The target was holo-[acyl carrier protein] synthase from Mycoplasmopsis.

Target sequence: MFNHNIGLDMTKISRFQELKKSTIIRILSAEEFIEFDELKSDYEKQKFLATRWCIKEAMFKADNAIPAFDKITIIKKQGVYIHSDFMISTTDEDDLIIAVVMKK

Starting minibinder sequence: DRDRGGDRDRDRARLRREAAEQYPRVAKRIRKQFREKAEAEGDEEFARKARRLLKKILPQVKRLYDQAAEEELQ

Predicted complex (target, then binder):
Amino acid sequence: MFNHNIGLDMTKISRFQELKKSTIIRILSAEEFIEFDELKSDYEKQKFLATRWCIKEAMFKADNAIPAFDKITIIKKQGVYIHSDFMISTTDEDDLIIAVVMKK
Amino acid sequence: DRDRGGDRDRDRARLRREAAEQYPRVAKRIRKQFREKAEAEGDEEFARKARRLLKKILPQVKRLYDQAAEEELQ
């Protein structure tokens, strides 16, 4: 039987302005934080955070048993978001971003 | 291997039918979530943006179902 839970989340990128590091490290894995810290602009940092939060919230809605967000690493390769347990899609319009995930 | 090929074709068809049955249900839930979010905001510009995002995300959701059917086959 086809049994793939799907999760969806939508957030505003601007919600992620000026967050304290103590908050950021609860959202991002250590590996993701390294990538985040290397970004040059405030907007890129905000969008990185918003995107990862949105994906992880969608993952939680699809599977309430996922690890804490700071133990989840999302890889982006050639415009595609990758995780071993989820297929991921995102889109954005201005300040809004949506993530949809499907558990594998 | 004919038996192996026939079993894989039957499994592929079944998984695609199951995915096709699930997609409309999920699309209905996504449309409902967008409608509820737009009503809570009470902002017509937000509602327009949400409708545009919905049109962009629904085809991607459909592709996720197609991809899931192929990956289960593997």

All structures and outcomes here were computed, and none was confirmed by experiment.

## Positions 22 and 66

The first binder mutant, with methionine in place of Gln22 and glutamate in place of Asp66, had about the same predicted affinity as the start. Gln22 had rested against the target's Phe2, which methionine only grazed, and position 66 made no lasting contact either way. The starting design remained the template, the best design so far and the base for further replacements.

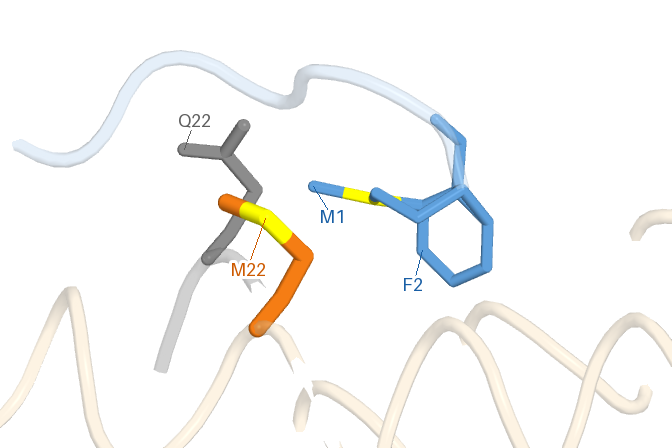
Methionine (orange) in place of the binder's Gln22 (gray), with target Met1 and Phe2 (blue). Throughout, dashed lines are the polar contacts of just the one model drawn; some don't hold up in repeat predictions, and the text doesn't count them.

## Positions 41 and 53

With valine in place of Glu41 and phenylalanine in place of Leu53, predicted binding was far weaker. Glu41 had formed a salt bridge with target Lys12, while Leu53 had nestled against target Thr91, Asp92, Glu93 and Leu96. The bulky ring may not have fitted, but the mutant could not be placed reliably, leaving the cause uncertain.

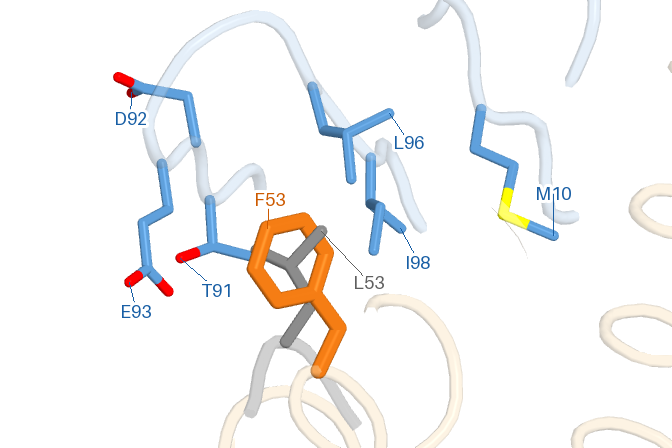
Phenylalanine in place of Leu53, with target Met10, Thr91 to Glu93, Leu96 and Ile98.

## Position 64

Methionine in place of Leu64, on the binder's second helix, made predicted binding far stronger. Leucine had touched Met87, Val100 and Met102 on the target's strands. Methionine kept these and also reached Ile88, Ser89 and Val101, suggesting that a longer, flexible, unbranched chain followed this largely nonpolar surface better. This mutant became the template.

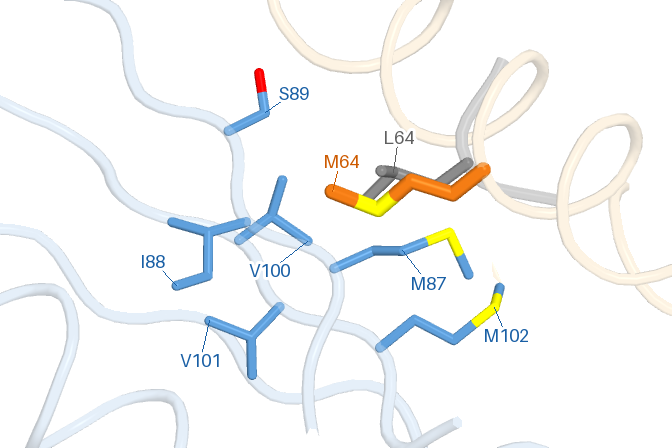
Methionine in place of Leu64, with target Met87 to Ser89 and Val100 to Met102.

## An aromatic ring at 18

Predicted affinity was lower with phenylalanine in place of Glu18, on the first helix. Glutamate had touched target Phe2 and hydrogen-bonded to its backbone. The ring lay against target Met1 and Phe2 but could not make that bond, and the binder's Gln22 also lost its contact and backbone hydrogen bond with Phe2.

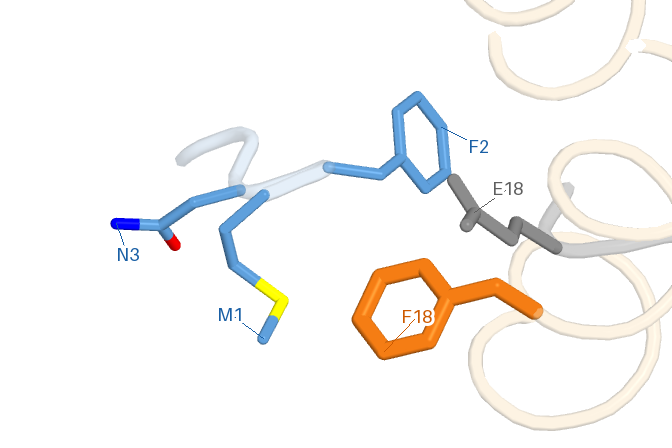
Phenylalanine in place of Glu18, with target Met1, Phe2 and Asn3.

## Leucine at 18

Leucine in place of Glu18 left predicted binding essentially unchanged and was not kept. It still touched target Phe2, while the same hydrogen bonds disappeared as with phenylalanine. Their loss alone therefore seemed unlikely to explain the previous result, and the ring's size or shape may have mattered more.

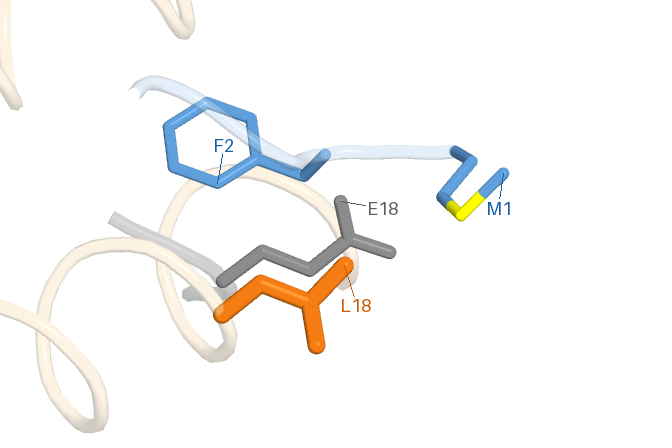
Leucine in place of Glu18, with target Met1 and Phe2.

## Positions 49 and 64

Glutamine in place of Lys49, together with leucine in place of Met64, weakened predicted binding. Glutamine stayed against target Asp94 but lacked the charge for lysine's salt bridge. Leucine retained only target Met87 and Val100 from methionine's broad patch. Either loss could have contributed.

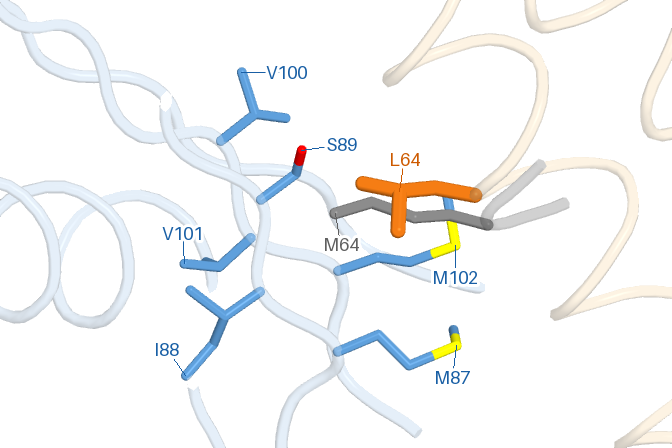
Leucine in place of Met64, with target Met87 to Ser89 and Val100 to Met102.

## Positions 62 and 64

A mutant with arginine in place of Lys62 and leucine in place of Met64 had far lower predicted affinity. Neither side chain at 62 steadily engaged the target, while the contacts of 64 shrank to target Met87 and Met102. Given the earlier single replacement at 64, leucine was the likelier cause.

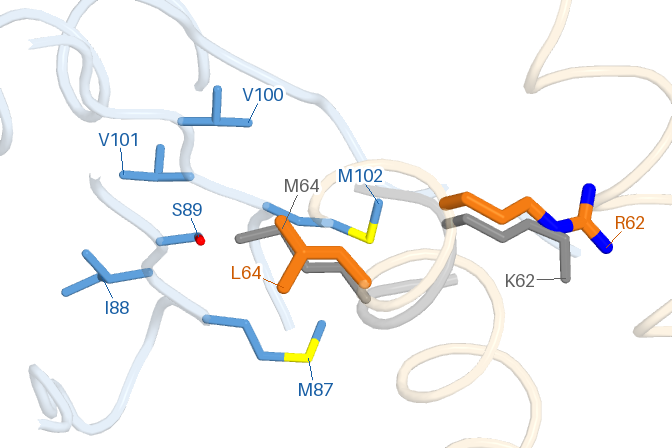
Leucine in place of Met64 and arginine in place of Lys62, with target Met87 to Ser89 and Val100 to Met102.

## Positions 22 and 68

With glutamate in place of both Gln22 and Ala68, predicted binding was much weaker. Position 22 let go of target Phe2, and position 68 traded Phe2 for target Met102 while staying against His4. The binder's Tyr65 also lost target Phe2 and Ile6. Added charge and bulk may have disturbed this mostly nonpolar patch, though neither replacement was tried alone.

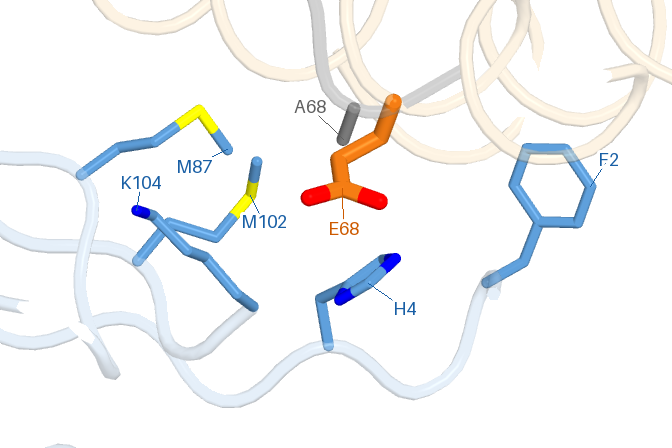
Glutamate in place of Ala68, with target Phe2, His4, Met87, Met102 and Lys104.

## Positions 22 and 52

Valine in place of Gln22 and lysine in place of Arg52 lowered predicted affinity. Lysine preserved the salt bridge to target Glu93. Valine merely brushed target Phe2, whose backbone lost its hydrogen bonds with binder positions 18 and 22. Those bonds had seemed dispensable before, so valine's poor fit to a helix was another possible cause.

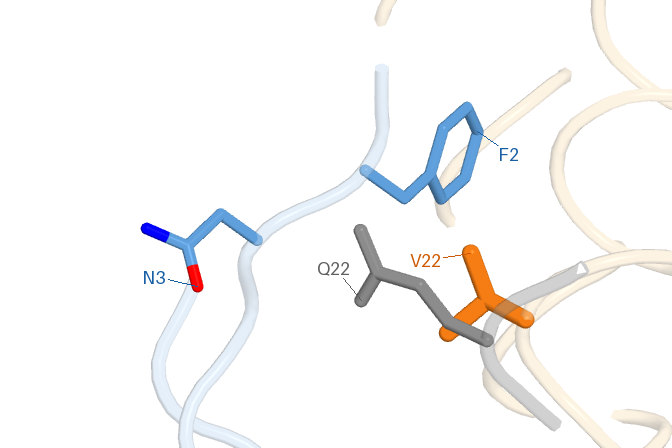
Valine in place of Gln22, with target Phe2 and Asn3.

## Position 46

Predicted affinity hardly moved with tyrosine in place of Phe46, on the second helix. Both rings sat against target Met10, Lys12 and Leu96, and the added hydroxyl found no hydrogen-bond partner on the target. The template kept phenylalanine.

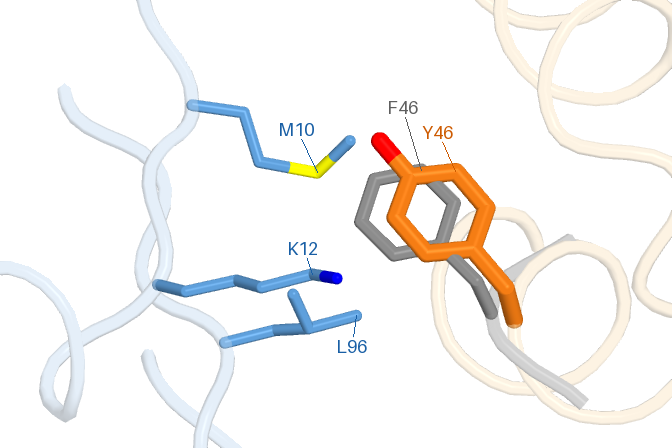
Tyrosine in place of Phe46, with target Met10, Lys12 and Leu96.

## Positions 60 and 64

Histidine in place of Gln60, paired with leucine in place of Met64, gave far weaker predicted binding. Histidine kept glutamine's contact with target Ser89 and added a hydrogen bond. However, position 64 lost target Ile88 and Ser89, and the binder's Ile57 lost Ser89 too. The new bond apparently did not make up for the poorer packing.

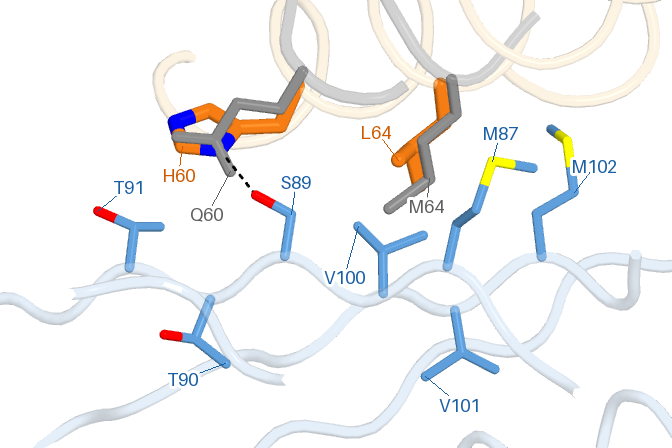
Leucine in place of Met64 and histidine in place of Gln60, with target Met87, Ser89 to Thr91 and Val100 to Met102.

## Position 41

Glutamine in place of Glu41 made no appreciable difference to predicted binding, and the template stayed as it was. Removing the charge broke the salt bridge from the first helix to target Lys12, so that pair probably contributed little. This also pointed toward Phe53 as the problem in the second mutant, although valine at 41 was never tried alone.

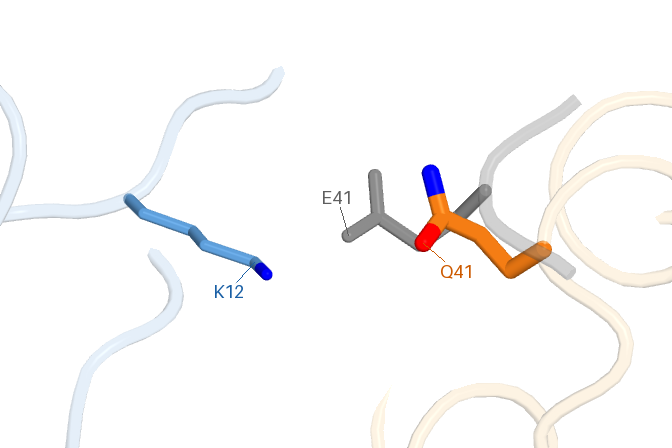
Glutamine in place of Glu41, with target Lys12.

## Position 53

With valine in place of Leu53, predicted affinity was lower. The shorter side chain still met target Glu93, Leu96 and Ile98 but no longer reached Thr91 or Asp92. Leucine seemed well sized for this spot on the second helix, where valine fell short and phenylalanine may have been too large.

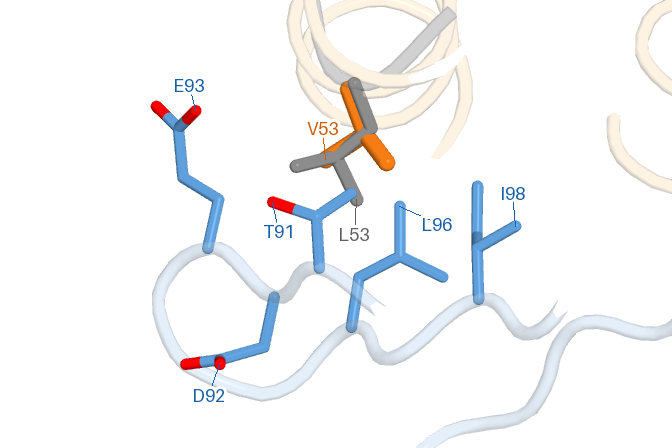
Valine in place of Leu53, with target Thr91 to Glu93, Leu96 and Ile98.

## Position 37

Alanine in place of Lys37, on the first helix, weakened predicted binding. Lysine had formed a salt bridge with target Asp9 and leaned on Met10, whereas alanine only skimmed Met10. Lysine offers both a charged tip and a long nonpolar stem, and losing either could have mattered.

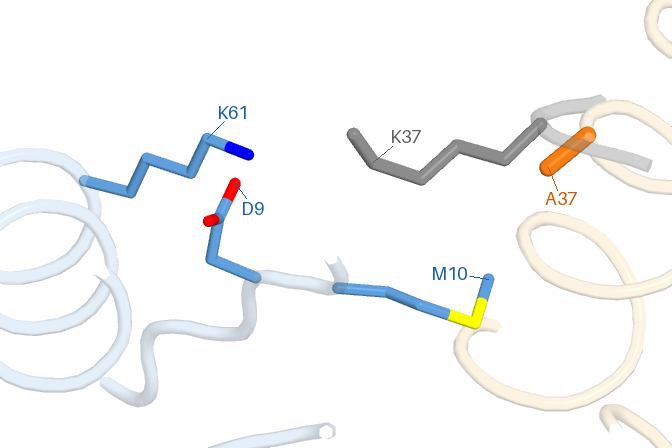
Alanine in place of Lys37, with target Asp9, Met10 and Lys61.

## Positions 64 and 67

Leucine in place of Met64 and valine in place of Gln67 together lowered predicted affinity. Valine touched target Met87 as glutamine had, but leucine gave up target Ile88, Ser89 and Val101. Every mutant that restored leucine had weaker predicted binding, consistent with methionine fitting these strands better.

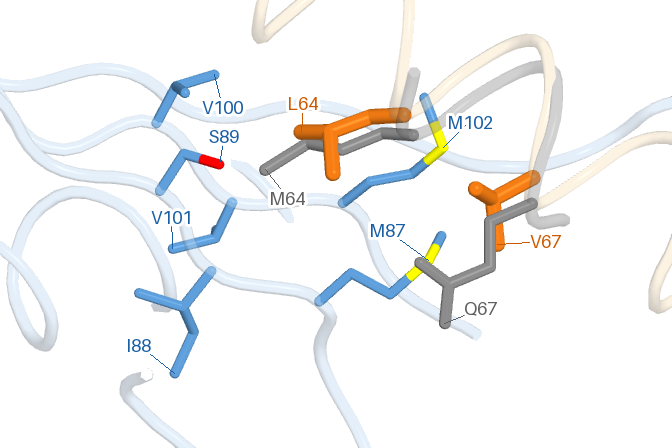
Leucine in place of Met64 and valine in place of Gln67, with target Met87 to Ser89 and Val100 to Met102.

## Positions 50 and 60

With leucine in place of Ala50 and alanine in place of Gln60, predicted binding was stronger, and this mutant became the template. Leucine met target Met10 as Ala50 had, while position 60 largely withdrew from target Ser89. The binder's Lys49 gained target Glu93 and Leu96, although its Phe46 lost Met10 and Lys12. Leucine may have covered Met10 better, and alanine may have steadied the helix, but their effects could not be separated.

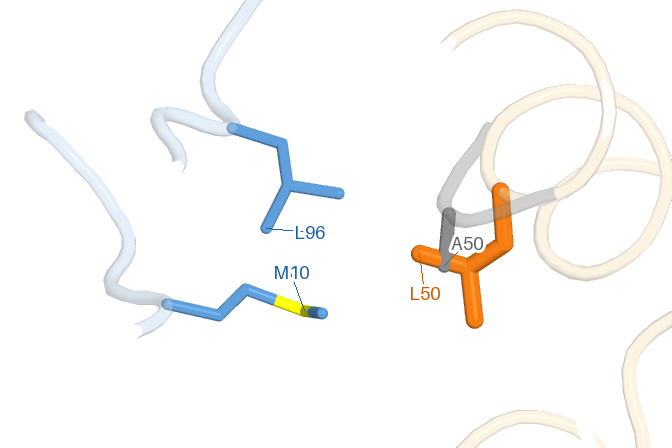
Leucine in place of Ala50, with target Met10 and Leu96.

## What the predictions favored

The best design carried Leu50, Ala60 and Met64. Its interface was modelled with confidence, and its predicted affinity was far higher than that of the start.

Final sequence: DRDRGGDRDRDRARLRREAAEQYPRVAKRIRKQFREKAEAEGDEEFARKLRRLLKKILPAVKRMYDQAAEEELQ

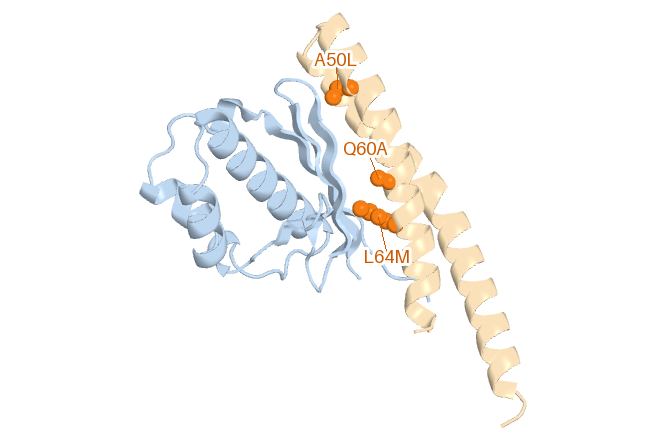
The final complex, with the target pale blue, the binder pale orange and the side chains that differ from the start as orange spheres.

The predictions favored two helices laying well-fitted nonpolar side chains across the target's strands. The clearest preference was for methionine at binder position 64, spanning target Met87 to Ser89 and Val100 to Met102. Leucine suited position 53, beside target Thr91, Leu96 and Ile98. Near target Met10, the binder did better with lysine than alanine at 37, and Leu50 was favored in combination with Ala60. Position 46 accepted either phenylalanine or tyrosine.

Around target Phe2, the best design kept Glu18, Gln22 and a small Ala68. Some polar contacts appeared optional, including the hydrogen bonds to that residue's backbone and the salt bridge to target Lys12.

The predictions argued against leucine at binder position 64, valine at 53 and phenylalanine at 18. Phenylalanine at 53, glutamate at 68, and glutamate or valine at 22 also looked best avoided, though each was seen only alongside another replacement.